Editing a nanobody against a YbaK domain protein

The target is a YbaK/aminoacyl-tRNA synthetase-associated domain-containing protein from Hyphomicrobiales.

Target sequence: MPKTEADLMAFLAELGIAVSTIRHPPLYTVADSQALRGEIAGGHTKNLFLKDKKDNFFLVTVGEDAVVDLKQIHQLIGAASRVSFGKPEMLMELLGVTPGAVTVFGIVNDRENRVKLVLDKDLMDHSVINAHPLTNEATTSIAAADLIRFVEATGHDAAILKVSA

Starting nanobody, numbered sequentially along the chain: EVQLVESGGGLVQPGGSLRLSCAASGSTSNIYYQAWYRQAPGKGRELVAGIDMEGDTDYADSVKGRFTISRDNAKNTLYLQMNSLRPEDTAVYYCAFYKYSPYPKGYFEYWGQGTLVTVSS

Computed backbone of the complex, before any changes:
């Protein structure tokens, strides 16, 4: 039902998008994250799955070290109200991942375009973007331009907005 | 680190009531969703009830009107009041807290060990 890592890789391959993927244990500690970041070049991501009071859903992808003001972000992304985190069950329904594996690649599961994807402008200044390929036990590196091609191929428009401080 | 300990499970007759408690300790800031799940023998784990930061609740259809989730933030404790219990409510009940931390960055989920509820004549 939800697309797997293998399904994602097949989707990328059909688009002619080359990626590289490194396996690792789930990254739960600061030390684990820091060790991985030193081994992989490019912009490392974190992903906020958010909703407003009208049940509009957003996936906001920023650099791992970015500062995001959750009390004000609704104005920047066009939400109908202040935002809160989407529930784990909605995350699975719309993006096909658990909270530990939230990723920009999850947009491939949003077949009805219920989630607005927002990519932080500062993140997209990197030439290579690193994100989980629908599992928190791997990290996939993709060219920033190819990430946009991927997003468009899923039927989504990637809003590139300055949402980090 | 958050640690969760459930209590209040036990054997109860059909139509009876139980109140489950989930006591949290450790760093409980930035919790955005708290929930009770259950797992009956041979079945997958399913959501029973959840409550978000704003106090909005949701319930599985099978428990609506019978179960009530609540919390006491001063005691860092999540509750599940279970009324009109039925044999099909027999399961191990788990509490879960979902956290988003800006430092270290990421999503975290914490689970208790579970407490057994048996509804039987």
């Amino acid at each position: 039902m939800p697309k797997t890592e293998a399904d994602l890789m097949a989707f990328l391959a059909e688009l002619g998008i080359a990626v590289s993927t490194i396996r690792h244990p789930p990254l739960y500690t600061v030390a684990d994250s820091q060790a991985l970041r030193g081994e992989i070049a490019g912009g490392h991501t974190k992903n906020l799955f958010l909703k407003d009071k009208k049940d509009n859903f957003f996936l906001v992808t920023v650099g791992e070290d970015a500062v995001v003001d959750l009390k004000q972000i609704h104005q920047l992304i066009g939400a109908a109200s202040r935002v809160s985190f989407g529930k784990p069950e909605m995350l699975m329904e719309l993006l096909g991942v658990t909270p530990g594996a939230v990723t920009v690649f999850g947009i491939v599961n949003d077949r009805e375009n219920r989630v607005k994807l927002v990519l932080d402008k500062d993140l997209m200044d990197h030439s290579v973007i690193n994100a989980h390929p629908l599992t928190n036990e791997a990290t996939t590196s993709i060219a920033a331009a190819d990430l946009i091609r991927f997003v468009e191929a899923t039927g989504h428009d990637a809003a590139i907005l300055k949402v980090s401080a | 680190e958050v640690q969760l300990v459930e209590s209040g499970g036990g054997l109860v007759q059909p139509g009876g009531s139980l109140r489950l408690s989930c006591a949290a300790s450790g760093s409980t800031s930035n919790i955005y969703y708290q929930a009770w799940y259950r797992q009956a023998p041979g079945k997958g784990r399913e959501l029973v009830a959840g409550i978000d930061m704003e106090g909005d609740t949701d319930y599985a259809d099978s428990v609506k009107g019978r179960f009530t989730i609540s919390r006491d933030n001063a005691k860092n404790t999540l509750y599940l009041q279970m009324n009109s219990l039925r044999p099909e409510d027999t399961a191990v009940y788990y509490c879960a807290f979902y956290k988003y931390s800006p430092y270290p960055k990421g999503y975290f989920e914490y689970w208790g060990q579970g407490t057994l509820v048996t509804v039987s004549s």

Every structure and binding outcome here comes from computation, and nothing has been measured.

Is E109L, in the binder's CDR3, a neutral change for predicted binding, with the starting design as the reference?

Result: No, it is predicted to be very detrimental. Glu109 only grazes the target's Pro99 and Gly100, yet with leucine there the model cannot place the nanobody reliably. So light a contact does not explain so large a loss. The starting design remains the reference.

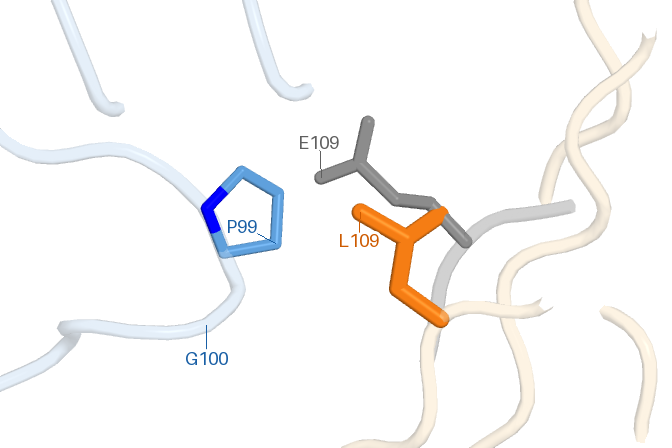
E109L near the target's Pro99 and Gly100, with the old side chain in gray, the new one in orange and target residues in blue. Dashes in these pictures mark polar contacts in a single prediction; the description keeps to bonds found in a majority of the models.

Does Y107L, also in CDR3, impair modelled binding to the target?

Result: Yes, predicted binding is severely impaired. The binder's Tyr107 hydrogen-bonds to the backbone of the target's strand residues Asn47 and Phe49, and rests against Asn47, Phe85, Pro99 and Val102. The leucine variant has no dependable bound arrangement. Leucine is hydrophobic but lacks both the flat ring and the hydroxyl, and this site probably needs a side chain that can pack and hydrogen-bond at once. Tyr107 stays.

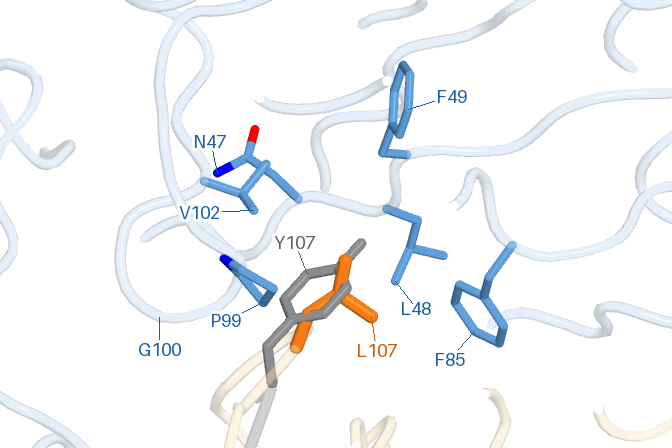
Y107L among the target's Asn47, Phe49, Phe85, Pro99 and Val102.

Is the target expected to be bound less tightly after the CDR3 edit Y98R?

Result: Yes, far less tightly in the prediction. The binder's Tyr98 lies against two target prolines, Pro88 in a helix and Pro99 in a loop. With arginine, no convincing complex emerges. Aromatic faces pack well on proline rings, so a flexible, charged side chain is likely a poor substitute on this nonpolar patch. The reference is unchanged.

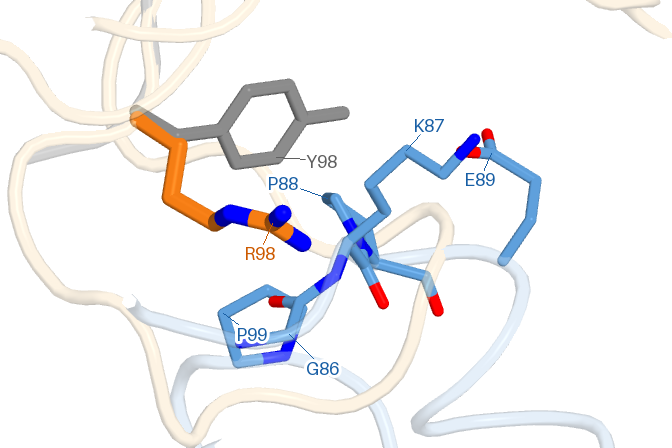
Y98R laid onto the reference pose, beside the target's Pro88 and Pro99.

Is M53E, in CDR2, favourable or unfavourable for computed binding?

Result: Favourable, according to the model. The binder's Met53 has no lasting contact with the target, whereas Glu53 settles against Ser84 in a target loop. A polar side chain plausibly suits the serine's surroundings better than methionine does. M53E is carried forward, and this variant becomes the reference.

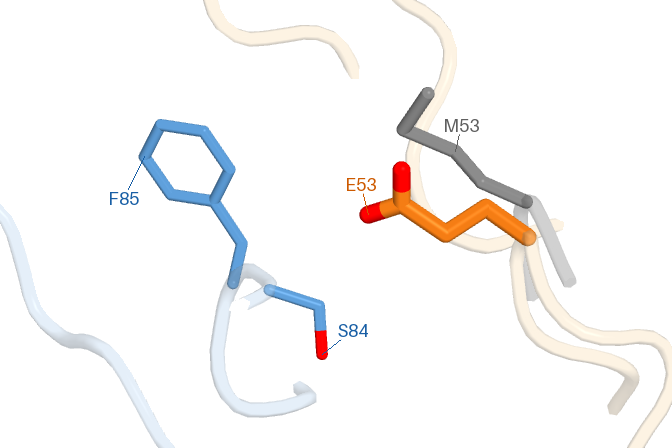
M53E next to the target's Ser84 and Phe85.

Is Y33M, in CDR1, neutral as far as predicted binding goes?

Result: No, the model finds it highly detrimental. The binder's Tyr33 packs against the target's Lys87 and Pro88, where a loop runs into a helix. The methionine variant cannot be positioned with any confidence. A broad ring can cover both a lysine's hydrocarbon stem and a proline, which a thin, flexible chain may fail to do. The edit is dropped.

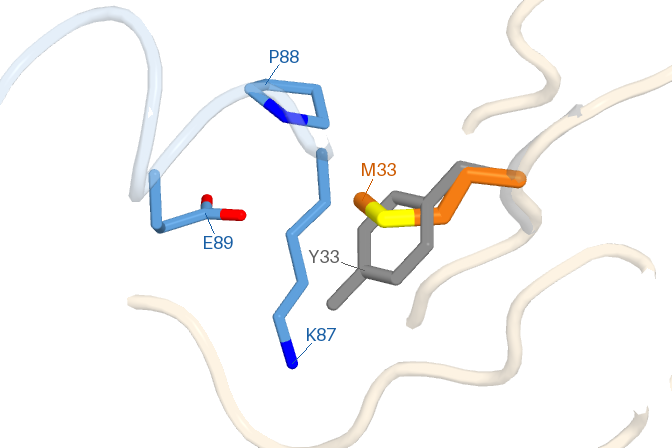
Y33M superimposed on the reference pose, with the target's Lys87, Pro88 and Glu89.

Does the CDR3 edit Y100K impair the binding the model expects?

Result: Yes, predicted binding suffers badly. The binder's Tyr100 sits on the target's Leu48 and Phe85, and lysine leaves the complex without a trustworthy structure. The likely trouble is that a ring matched to two hydrophobic residues gives way to a charged tip that prefers water. Tyr100 is kept.

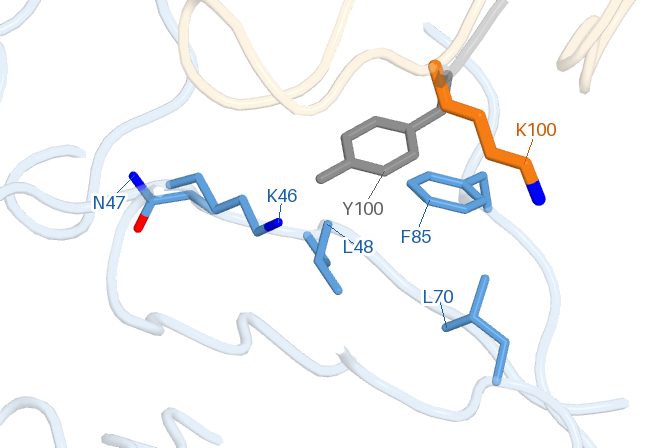
Y100K with the target's Lys46, Leu48 and Phe85.

Will the modelled grip on the target be looser after Y33G in CDR1?

Result: Yes, it is predicted to be much looser. Glycine removes the side chain that covers the target's Lys87 and Pro88, and no reliable binding mode is found. It also makes the backbone more flexible, but since methionine fares poorly too, the missing ring is the simpler explanation. The reference stands.

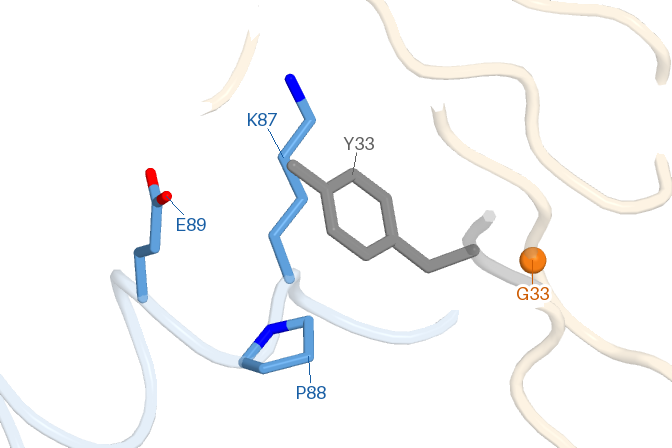
Y33G facing the target's Lys87, Pro88 and Glu89.

Is Y33E+K105V, pairing a CDR1 edit with a CDR3 edit, favourable or unfavourable in the prediction?

Result: Strongly unfavourable for computed binding. In the reference, Tyr33 covers the target's Lys87 and Pro88, while the binder's Lys105 touches Val30 and Lys46, its positive charge close to that of Lys46. Valine would remove that repulsion, and glutamate could in principle pair with Lys87, but the variant yields no credible complex. The earlier edits at position 33 make loss of the ring a suspect, although the two edits cannot be separated here. Neither is kept.

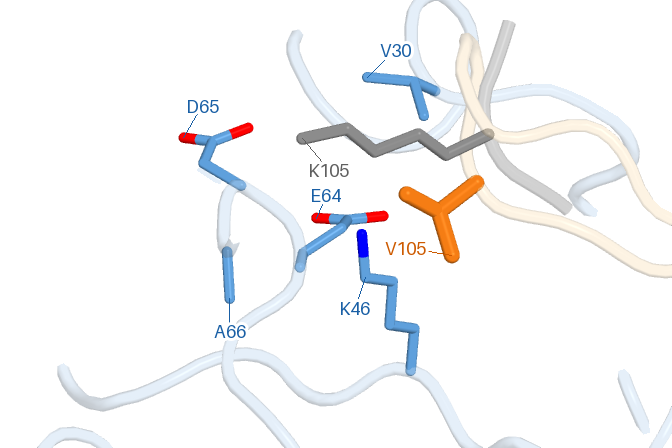
The K105V edit of Y33E+K105V, laid onto the reference pose near the target's Val30, Lys46, Glu64 and Asp65.

Is Y33L, in CDR1, a neutral change for modelled binding?

Result: No, it is predicted to do great harm. Leucine offers a branched hydrophobic group in place of the ring on the target's Lys87 and Pro88, and the nanobody's placement becomes uncertain. Taken with methionine, this suggests that hydrophobicity is not enough and that a wide, flat surface matters. The reference keeps Tyr33.

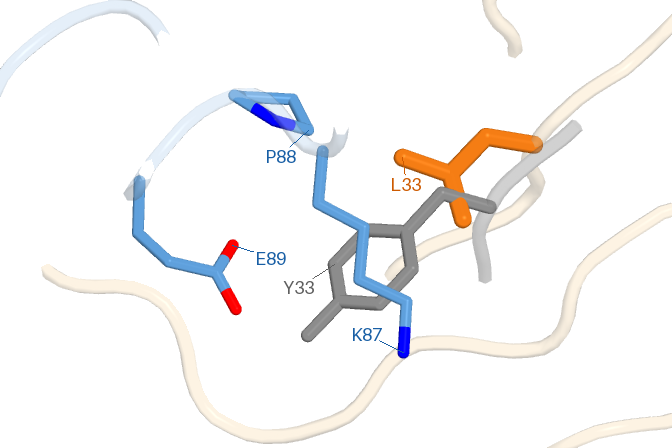
Y33L alongside the target's Lys87, Pro88 and Glu89.

Does Y100Q, in CDR3, impair predicted binding?

Result: Yes, computed binding is heavily impaired. The tyrosine's packing on the target's Leu48 and Phe85 gives way to a complex the model cannot resolve with confidence. Glutamine is uncharged, so lysine's charge is unlikely to be the whole problem at this position. Both edits trade an aromatic ring for a polar end, and this one is also discarded.

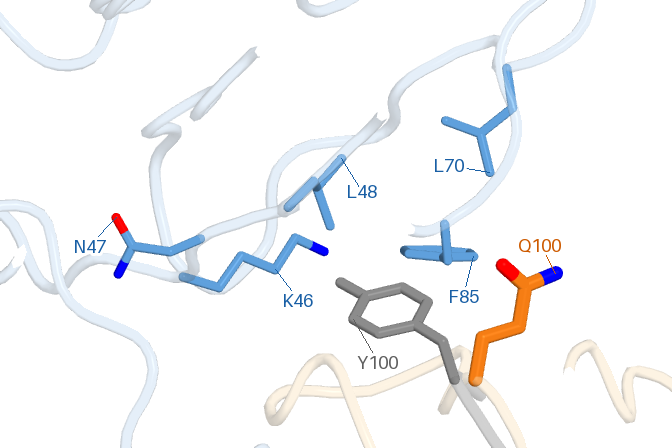
Y100Q near the target's Asn47, Leu48 and Phe85.

Is the target predicted to be held less tightly after E54D in CDR2?

Result: No, more tightly in the model. The binder's Glu54 forms a salt bridge with the target's Lys53. Asp54 keeps that bridge, pairs with the target's Lys51 as well, and hydrogen-bonds to Ser84. The charge is the same, so the gain probably comes from geometry: a side chain one carbon shorter holds its carboxylate within reach of all these partners. E54D joins M53E in the new reference.

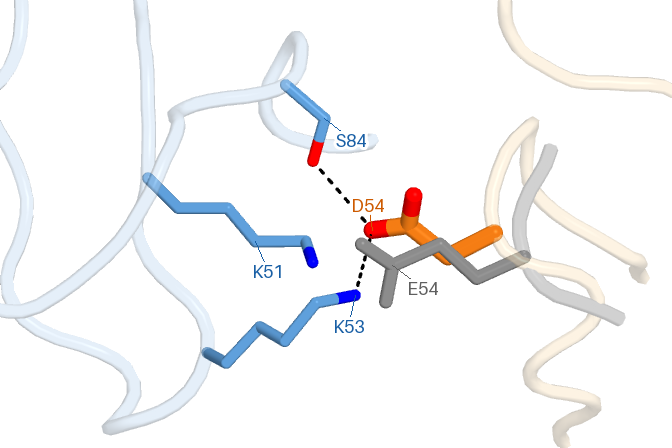
E54D with the target's Lys51, Lys53 and Ser84.

Is Y103Q+K105P, with both edits in CDR3, favourable or unfavourable for expected binding?

Result: Favourable, by the prediction. At binder position 103, neither tyrosine nor glutamine makes a persistent target contact. Pro105 keeps the packing that Lys105 has on the target's Val30 and Lys46, and adds a backbone-to-backbone hydrogen bond with Val30. Proline has no amide hydrogen, so its carbonyl must be the acceptor. It may also steady the loop, and it removes a positive charge beside Lys46. The visible changes are at position 105, but neither edit is tested alone, so the credit belongs to the pair. Both enter the reference.

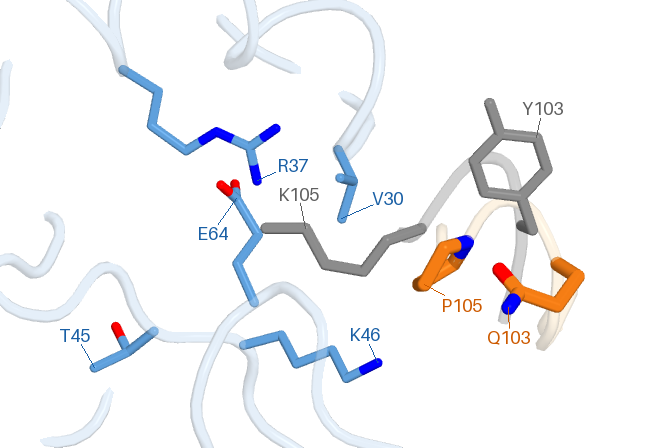
Y103Q+K105P near the target's Val30, Lys46 and Glu64.

Is the CDR1 edit Y32V neutral as far as computed binding goes?

Result: No, it is predicted to be sharply detrimental. Val32 still touches the target's Phe85, as Tyr32 does, but the nanobody shifts on the target. The binder's Gln103 gains a hydrogen bond to Asp65, while its Pro104 meets Thr29 and its Pro105 meets Glu64. Meanwhile, Asp54 loses its links to the target's Lys51 and Ser84, and Tyr107 loses its hydrogen bond to the Asn47 backbone. The larger tyrosine seems to hold the nanobody where those interactions can form, and the new contacts do not compensate. Tyr32 remains.

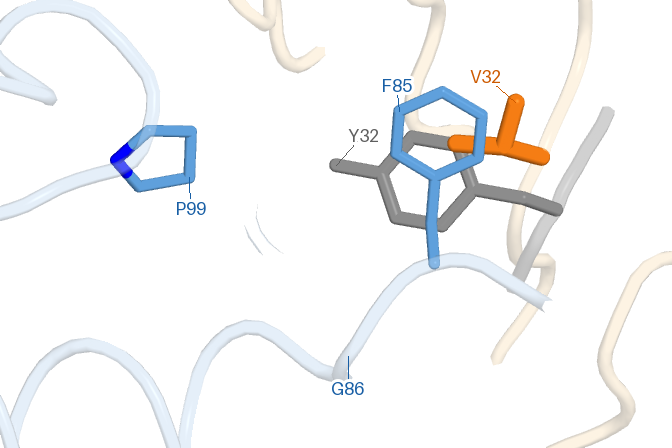
Y32V beside the target's Phe85, Gly86 and Pro99.

Does Y33W, in CDR1, impair modelled binding?

Result: No, it improves predicted binding. Trp33 preserves the packing on the target's Lys87 and Pro88 and adds a hydrogen bond to Glu89, for which the indole NH is a natural donor. The binder's Asp58 stops packing against Lys87, apparently a tolerable cost. This fits the other variants at position 33: tyrosine and tryptophan supply an aromatic face that methionine, glycine, glutamate and leucine all lack. Y33W is carried into the reference.

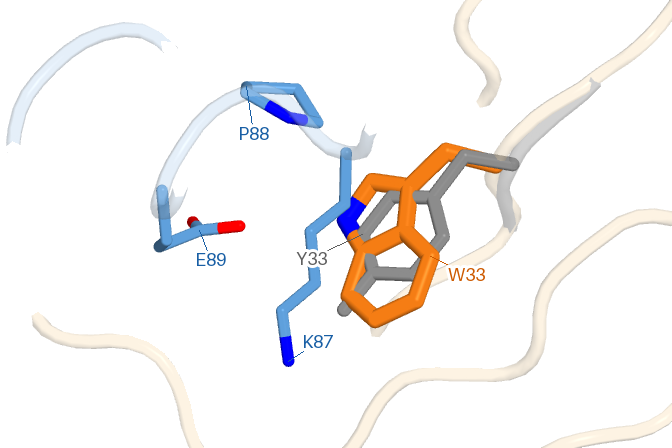
Y33W against the target's Lys87, Pro88 and Glu89.

Is the target expected to be bound less tightly after Y98F in CDR3?

Result: No, about equally tightly in the prediction. Phe98 lies on the target's Pro88 and Pro99 just as Tyr98 does. Set beside the arginine variant, this suggests that the ring does the work and the hydroxyl adds little. With no clear gain, the reference retains Tyr98.

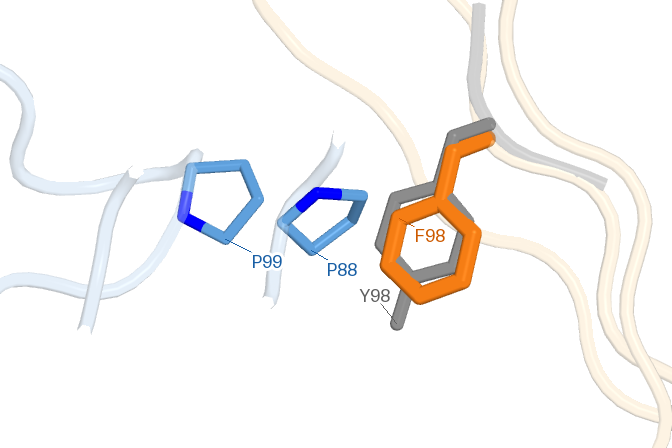
Y98F with the target's Pro88 and Pro99.

Is W33Y+E53M, which restores the starting residues at these CDR1 and CDR2 positions, favourable or unfavourable for predicted binding?

Result: Unfavourable, as modelled. Tyr33 still packs on the target's Lys87 and Pro88 but lacks tryptophan's hydrogen bond to Glu89. In the reference, Glu53 rests on the target's Ser84 and hydrogen-bonds to the Phe85 backbone, whereas Met53 merely brushes Ser84. Elsewhere, the binder's Pro104 gains contact with Val30, but Asp54 loses its links to Lys51 and Ser84, and Pro105 loses its backbone hydrogen bond. The decline cannot be divided between the edits, though it agrees with the earlier separate gains from M53E and Y33W. The reference is retained.

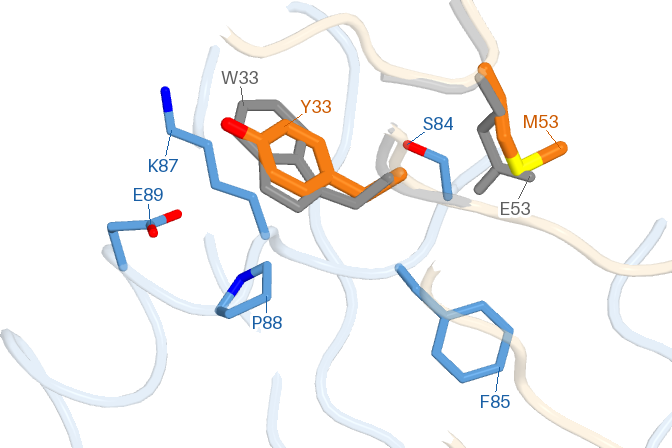
W33Y+E53M with the target's Ser84, Phe85, Lys87, Pro88 and Glu89.

Is Y100D, in CDR3, a neutral change for computed binding?

Result: No, the predicted loss is large. Aspartate replaces the ring on the target's Leu48 and Phe85 with a short, charged group, and no dependable complex is obtained. Positive, neutral and negative polar residues all fare badly here, which points to lost hydrophobic packing as the shared cause. The edit is not kept.

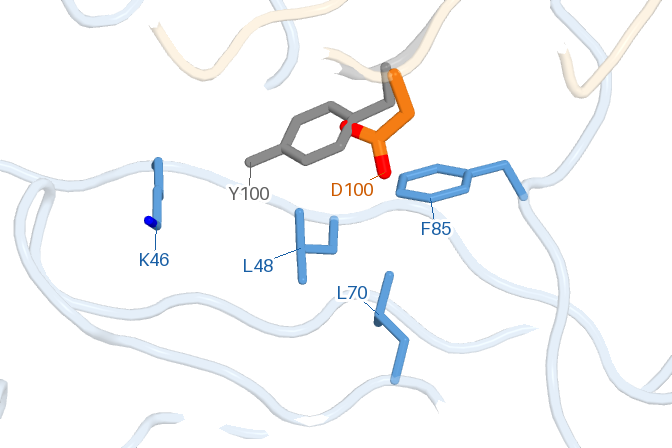
Y100D laid onto the reference pose, near the target's Lys46, Leu48 and Phe85.

The best design overall carries Y33W+M53E+E54D+Y103Q+K105P. Its predicted binding is far better than that of the starting design, and its interface is modelled with confidence.

Final sequence: EVQLVESGGGLVQPGGSLRLSCAASGSTSNIYWQAWYRQAPGKGRELVAGIDEDGDTDYADSVKGRFTISRDNAKNTLYLQMNSLRPEDTAVYYCAFYKYSPQPPGYFEYWGQGTLVTVSS

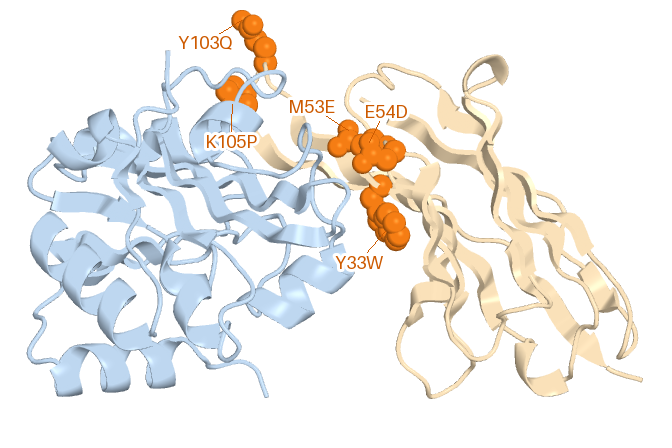
The whole final complex, with the target in pale blue, the binder in pale orange and the side chains that differ from the start as orange spheres.

What does this target want from a binder? The predictions favor an aromatic core. The binder's Tyr32, Tyr100 and Tyr107 all meet the target's Phe85, with Tyr100 also covering Leu48 and Tyr107 hydrogen-bonding to the backbone of Asn47 and Phe49. Position 98 takes tyrosine or phenylalanine against the target's Pro88 and Pro99. Position 33 does best with tryptophan, which covers Lys87 and Pro88 and bonds to Glu89, a target residue also contacted by framework Tyr37 and Leu47.

Beside that core, the predictions favor an acidic CDR2. The binder's Asp52 pairs with the target's Lys51, Asp54 with Lys51 and Lys53, and Asp58 with Lys87, while Glu53 engages Ser84 and the Phe85 backbone. In CDR3, Pro105 against the target's Val30 is favored, at least together with Gln103. The edits to avoid are those that replace the ring at binder position 32, 33, 98, 100 or 107 with a non-aromatic residue, along with leucine at 109, whose predicted cost the contacts leave unexplained.